Mutating a nanobody against a Treponema protein

The target is a putative Se/S carrier protein-like domain-containing protein from Treponema, possibly just one domain of it. The site is largely helical, with adjoining loops, and mixes charged, polar and hydrophobic side chains.

Target sequence: MKEYLITFHTHYDSLVCMRAVNKTDNAKTGELTAKLVPVPRSVSSSCGTALKLIFKEGLAFDKDYFSQFDYDAFYYLSEDGKYVEV

Starting nanobody: EVQLVESGGGLVQAGGSLRLSCAASGFSVSINSMYWYRQAPGKEREWVAAIFRDGSTSYADSVKGRFTISRDNSKNTVYLQMNSLKPEDTAVYYCNVYLENEDGDVDEYWGQGTQVTVSS

Folding the sequences together gives this model.
Amino acid sequence: MKEYLITFHTHYDSLVCMRAVNKTDNAKTGELTAKLVPVPRSVSSSCGTALKLIFKEGLAFDKDYFSQFDYDAFYYLSEDGKYVEV
Amino acid sequence: EVQLVESGGGLVQAGGSLRLSCAASGFSVSINSMYWYRQAPGKEREWVAAIFRDGSTSYADSVKGRFTISRDNSKNTVYLQMNSLKPEDTAVYYCNVYLENEDGDVDEYWGQGTQVTVSS
């Protein structure tokens, strides 16, 4: 499983992104999970809400899909449990 | 009442240009992110362009360099200038907005769409 985290400028932006992602075929089949979570403290860019994305094995991540959303930053969760900006 | 009304679609030859308009009412385009989507027959609706609240823009890779999204706040209208049109741009084009509601969530609004047909 691959995990990503998206931070946003406002809570509104996080809701828009989550709503759109949850309408995709991959989310409807459960191959992609999108949930709002508190911004982790190790990610110091904001105090607020982030979107956690979990991709099942074999599902390709397409960062360009997310260009439609007004996000702040994108992070990959590394094997050692650290968020690395991508 | 929130309304989005697209116009400006039509039949155009490949290499041609069209400008689509999305007239908005019931909210302000100046303080909300606005989007263009399109849907070709038998395909899923796909994102085309966005203009964010700060005026910055973003485009799908398939239209970068050919399409320009803009807005005119005095007319409460969003535009999509489409240049160098290709047959694969043939679709119904929709404008879209998400608005905050009383429950702390967002509601999604769509226009009825405008048909663009690009012939070879």

All structures and binding changes here come from a computational model, not from measurement. Residues are numbered sequentially along each chain, without an antibody numbering scheme. Every mutation is in the binder, and each candidate is compared with the parent sequence, the best design up to that point.

1. S58→D replaces a CDR2 serine hydrogen-bonded to the backbone of target S67, and E108→H removes a CDR3 salt bridge to target K23. Does the pair help or harm predicted binding? Result: It harms it greatly. The model cannot place this candidate reliably. Losing the salt bridge, or adding an acid near the target's acidic residues, could be responsible.

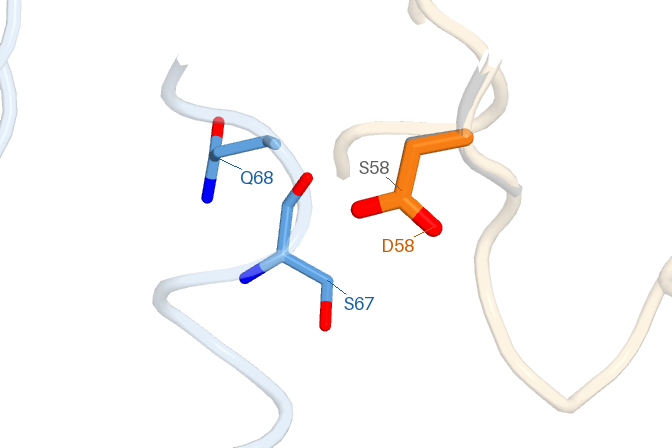
S58→D overlaid on the parent's pose near target S67 and Q68, with the old side chain gray, the new one orange and target residues blue. Dashes in these pictures mark polar contacts in a single prediction; the discussion ignores those that don't recur across predictions.

2. A50→D alters a CDR2 residue that grazes target Q68, and G104→K a CDR3 residue that grazes target H11 and L15. Is this candidate predicted to bind less well than the parent? Result: Yes, predicted binding is much weaker. No dependable binding mode emerges. Both mutations put charge where a tiny residue sat, perhaps with too little room.

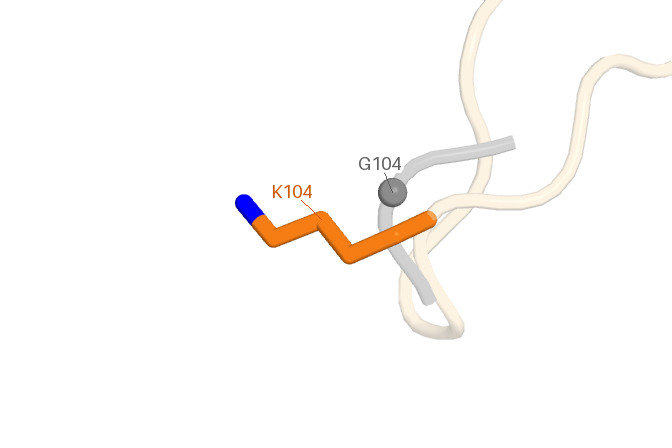
G104→K overlaid on the parent's pose, with no target residue near enough to be drawn.

3. In CDR3, D107→W replaces a residue in faint contact with target R19, and E108→D shortens the acid paired with target K23. Is predicted binding preserved, improved or reduced? Result: Improved, and both mutations are carried forward. W107 lies against R19, while D108 forms salt bridges with R19 and K23. Binder V106 gains contact with target V16, though binder Y98 loses R19 and E100 loses target Y12. An aromatic face plus a compact acid plausibly suits this basic patch.

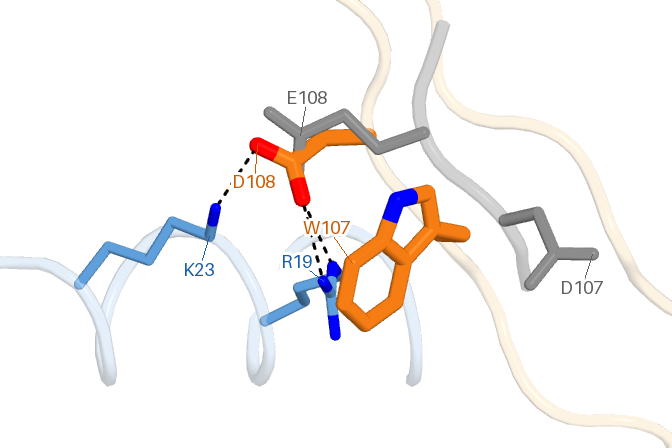
D107→W and E108→D beside target R19 and K23.

4. F52→K replaces a CDR2 ring resting against target Q68, F69 and D70. Is binding expected to be gained or reduced? Result: Gained, so K52 joins the parent sequence. The lysine hydrogen-bonds to the backbone of target S67 and F69. Binder Y35 and A50 settle against Q68, and binder R53 gains a salt bridge to D70. A long, positive side chain probably suits the backbone carbonyls and nearby acid better than a ring does.

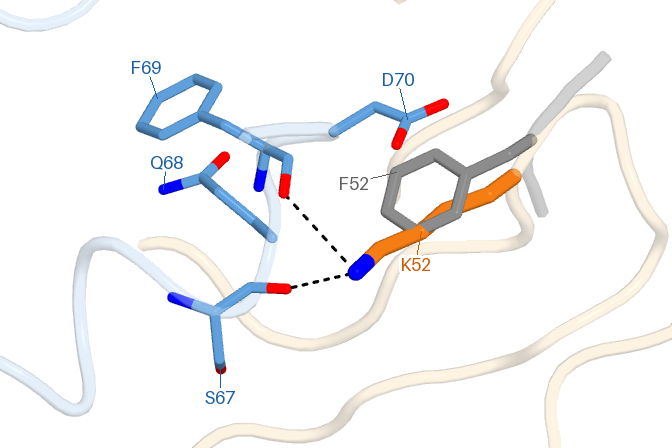
F52→K beside target S67, Q68, F69 and D70.

5. In CDR2, S56→A changes a residue with no lasting target contact, and S58→A removes the hydroxyl bonded to the backbone of target S67. Does the model say this helps or harms binding? Result: It helps, and both alanines stay. A58 still rests against S67, A56 remains uninvolved, and framework E44 gains contact with target T24. The hydrogen bond appears dispensable, but the contacts do not clearly explain the gain.

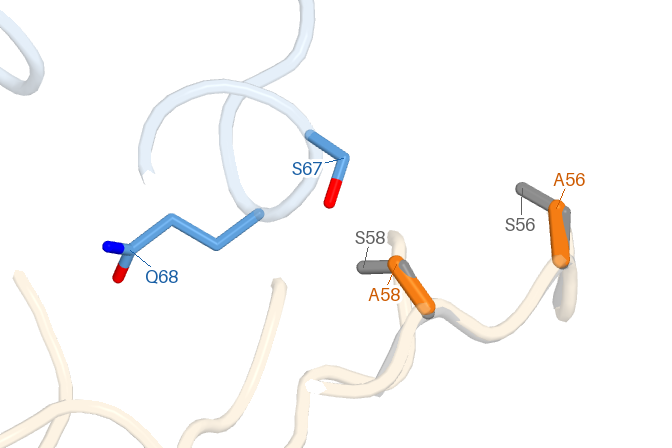
S56→A and S58→A, with target S67 and Q68.

6. K52→Q replaces the lysine that now bonds to the backbone of target S67 and leans on D70. Y98→K replaces a CDR3 residue touching target V16 and hydrogen-bonded through its backbone to Y12. Is the pair expected to weaken binding? Result: Yes, modelled binding is far weaker. The predicted complex is unreliable. Losing the charge at 52 or the ring at 98 could each be costly.

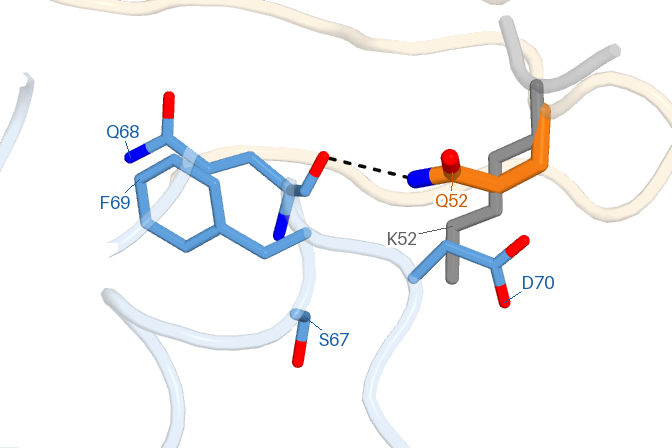
K52→Q beside target S67, Q68, F69 and D70.

7. Y35→L in CDR1 and A50→D in CDR2 both change residues lying against target Q68. Is modelled binding preserved, improved or reduced? Result: Sharply reduced. The binder finds no convincing position. A50→D also features in candidate 2, which casts suspicion on an acid beside Q68, but it is never tested alone.

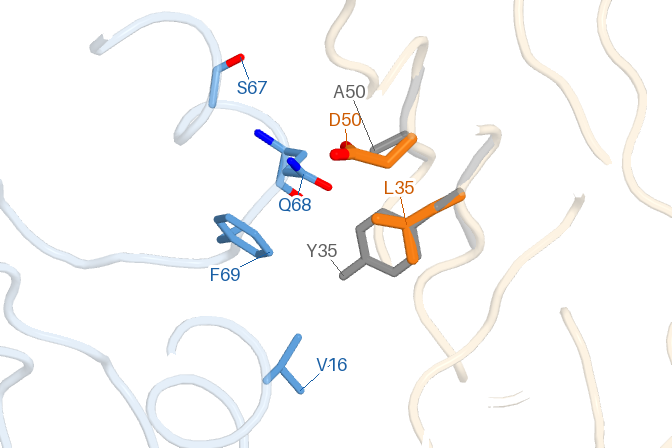
Y35→L and A50→D overlaid on the parent's pose, with target V16, S67, Q68 and F69.

8. A58→G removes the methyl group touching target S67, and D108→F replaces the acid bridging target R19 and K23. Is predicted binding gained or reduced? Result: Reduced, by a wide margin. The docking becomes uncertain. Phenylalanine cannot form salt bridges, and glycine may loosen CDR2.

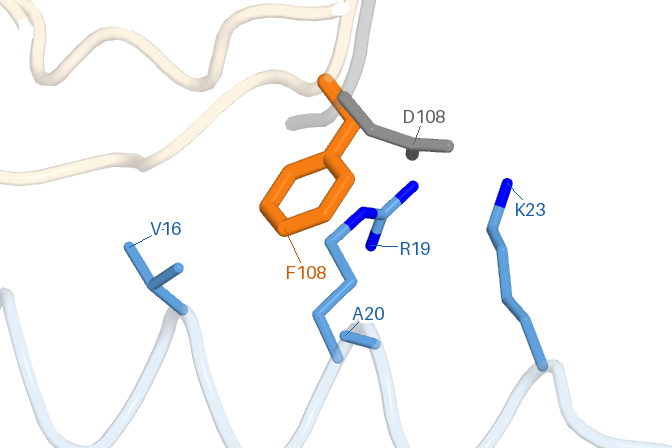
D108→F overlaid on the parent's pose near target V16, R19, A20 and K23.

9. S33→H replaces a CDR1 serine hydrogen-bonded to target D70, and D108→T changes the partner of target R19 and K23. Is this predicted to help or harm binding? Result: To harm it severely. No trustworthy complex is found. Threonine is close to aspartate in size but lacks its charge, while histidine may crowd D70.

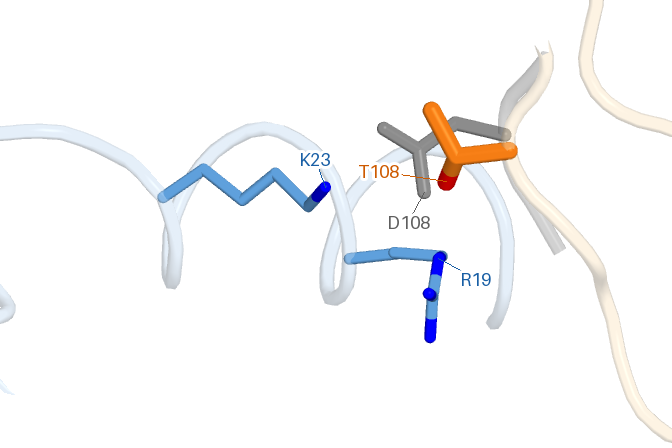
D108→T overlaid on the parent's pose near target R19 and K23.

10. Y98→P replaces the tyrosine that touches target V16 and makes a backbone hydrogen bond to Y12. Is this candidate expected to bind less well? Result: Yes, it is predicted to bind far less well. P98 keeps both contacts, but the framework's contacts shift. Binder Y37 loses its hydrogen bond to target Q68 while W47 gains one, and binder E44 trades its hold on target T24 and D25 for a salt bridge to K28. The tyrosine may help seat the whole binder, though the contacts alone do not explain so large a drop.

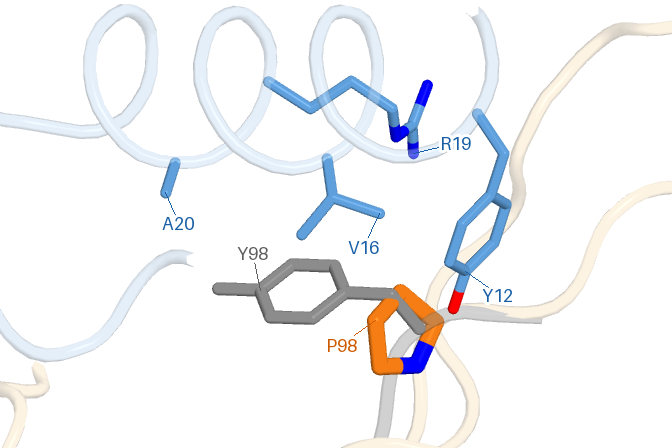
Y98→P beside target Y12, V16, R19 and A20.

11. D108→E lengthens the acid bridging target R19 and K23, restoring the starting residue. Is computed binding preserved, improved or reduced? Result: Greatly reduced. The model no longer settles on a binding mode. Charge is unchanged, so reach probably matters. Glutamate pairs with K23 in the starting design, but the present interface, with W107 next door, seems to need the shorter acid.

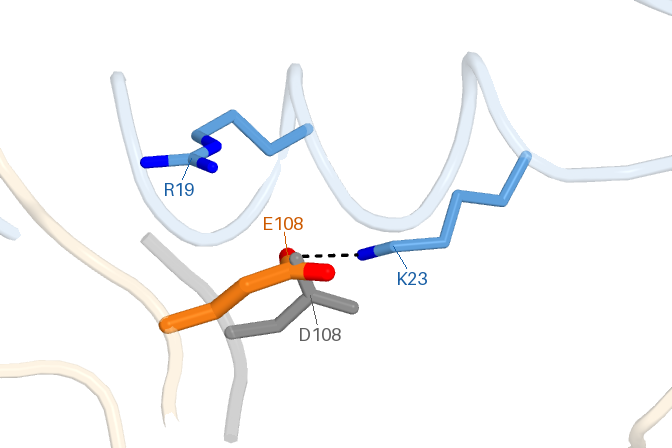
D108→E beside target R19 and K23.

12. K52→T changes the residue contacting target S67 and D70, and R53→H replaces the CDR2 arginine salt-bridged to target D13 and D70. Is binding predicted to be gained or reduced? Result: Heavily reduced. The binder's placement is doubtful. Both replacements are shorter and largely uncharged, which probably leaves this acidic region without partners.

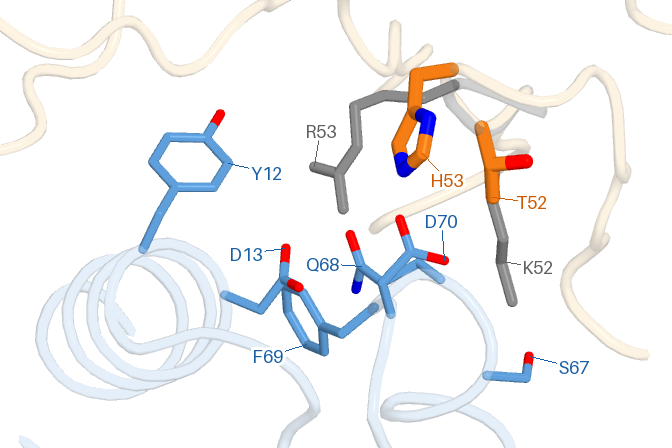
K52→T and R53→H overlaid on the parent's pose near target D13, S67 and D70.

13. Y98→Q replaces the ring by target Y12 and V16, and W107→Y shrinks the ring against target R19. Do these help or harm modelled binding? Result: They harm it badly. The prediction gives no firm arrangement. Both reduce the aromatic surface CDR3 offers the helix, a possible cause that cannot be pinned on either.

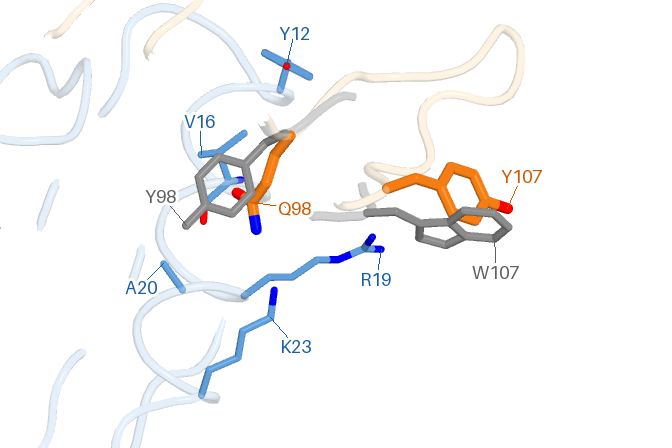
Y98→Q and W107→Y with target Y12, V16, R19, A20 and K23.

14. Y59→H changes a CDR2 residue with no persistent target contact, and E100→F a CDR3 residue that only brushes target Y12. Is this candidate predicted to bind less well than the parent? Result: No, it is predicted to bind better, and both mutations enter the parent sequence. F100 sits against Y12, while H59 just reaches target D64. Ring-to-ring contact is the likelier source of the gain, although neither mutation is tested separately.

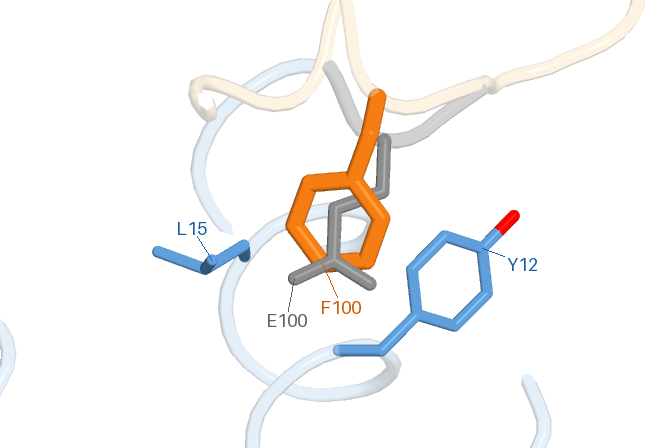
E100→F beside target Y12 and L15.

15. N32→L in CDR1 and L99→V in CDR3 both alter residues in slight contact with target Y12. Is predicted binding preserved, improved or reduced? Result: Strongly reduced. No credible complex results. Such faint contacts do not explain the loss; these residues may instead support the loops' shapes.

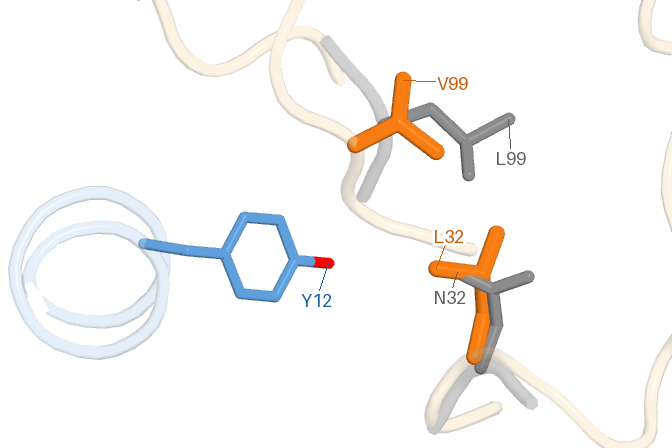
N32→L and L99→V overlaid on the parent's pose near target Y12.

16. Y98→L replaces the tyrosine by target Y12 and V16, and V106→I enlarges a residue nestled against target Y12, L15 and V16. Is computed binding gained or reduced? Result: Reduced a great deal. The model cannot dock this candidate with confidence. Both positions remain hydrophobic, so shape probably matters along this helix.

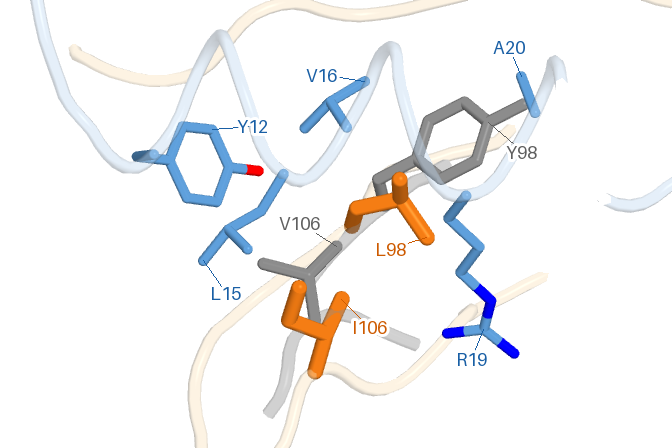
Y98→L and V106→I with target Y12, L15, V16, R19 and A20.

17. A58→N enlarges the residue against target S67, and Y98→W the ring against target V16. Is the pair expected to help or harm binding? Result: To harm it greatly. The binding mode is again unresolved. Either larger side chain may crowd the interface.

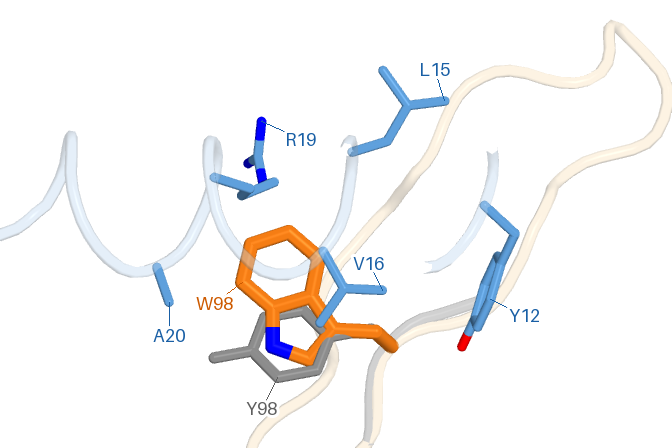
Y98→W overlaid on the parent's pose near target Y12, L15, V16, R19 and A20.

18. K52→N replaces the lysine that bonds to the backbone of target S67 and touches D70. Is binding expected to fall below the parent's? Result: Yes, predicted binding is much weaker, with no reliable placement. This single mutation suggests that polarity is not enough. Asparagine, like the glutamine and threonine tried here, lacks lysine's reach and charge, and it also lacks the original phenylalanine's broad contact surface.

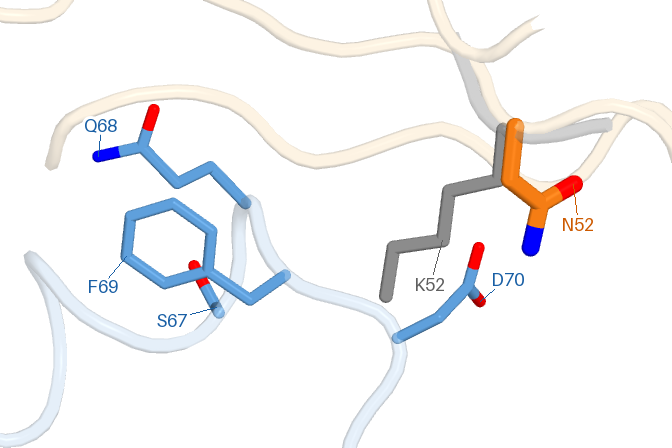
K52→N overlaid on the parent's pose near target S67, Q68, F69 and D70.

19. R53→D reverses the charge facing target D13 and D70, and W107→Q removes the ring against target R19. Is modelled binding preserved, improved or reduced? Result: Drastically reduced. The model offers no secure complex. Repulsion between acids is a likely contributor, and the lost tryptophan contact may add to it.

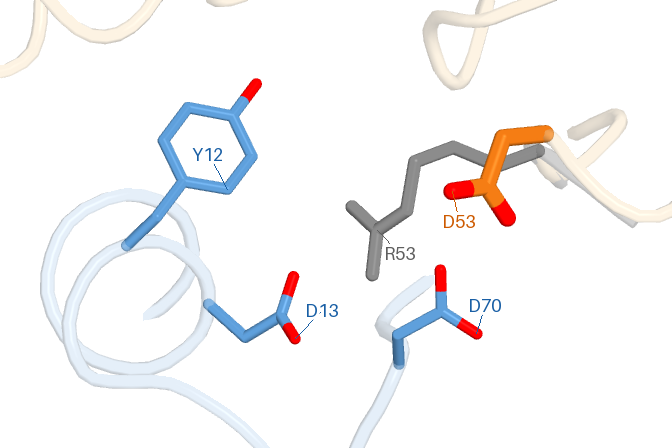
R53→D overlaid on the parent's pose near target Y12, D13 and D70.

The best design overall is candidate 14, which carries F52→K, S56→A, S58→A, Y59→H, E100→F, D107→W and E108→D. It is predicted to bind far better than the starting nanobody, with a confidently modelled interface.

Final sequence: EVQLVESGGGLVQAGGSLRLSCAASGFSVSINSMYWYRQAPGKEREWVAAIKRDGATAHADSVKGRFTISRDNSKNTVYLQMNSLKPEDTAVYYCNVYLFNEDGDVWDYWGQGTQVTVSS

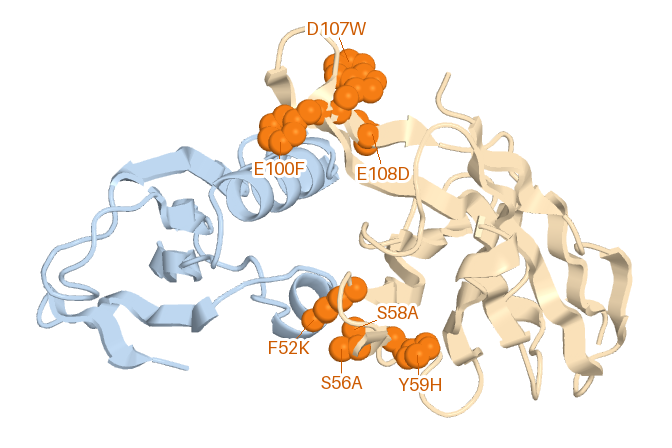
The final complex, with the target pale blue, the binder pale orange and side chains that differ from the start as orange spheres.

What does this target want from a binder? Along the helix bearing target Y12, L15 and V16, the predictions favor closely fitted hydrophobic side chains: binder Y98, F100 and V106. At target R19 and K23, they favor tryptophan at binder position 107 beside aspartate at 108.

At the acidic region, they favor long, positive side chains, with binder K52 reaching the backbone of target S67 and binder R53 bridging target D13 and D70. Binder S33 also hydrogen-bonds to D70. Binder Y35, Y37, W47 and A50 surround target Q68, and a small alanine at 58 fits against target S67.

The predictions most directly disfavor asparagine at binder position 52, proline at 98 and glutamate at 108 in the evolved interface. Paired mutations also argue, less certainly, against acids at 50, 53 or 58, neutral residues at 108, smaller side chains at 107, and other replacements for Y98.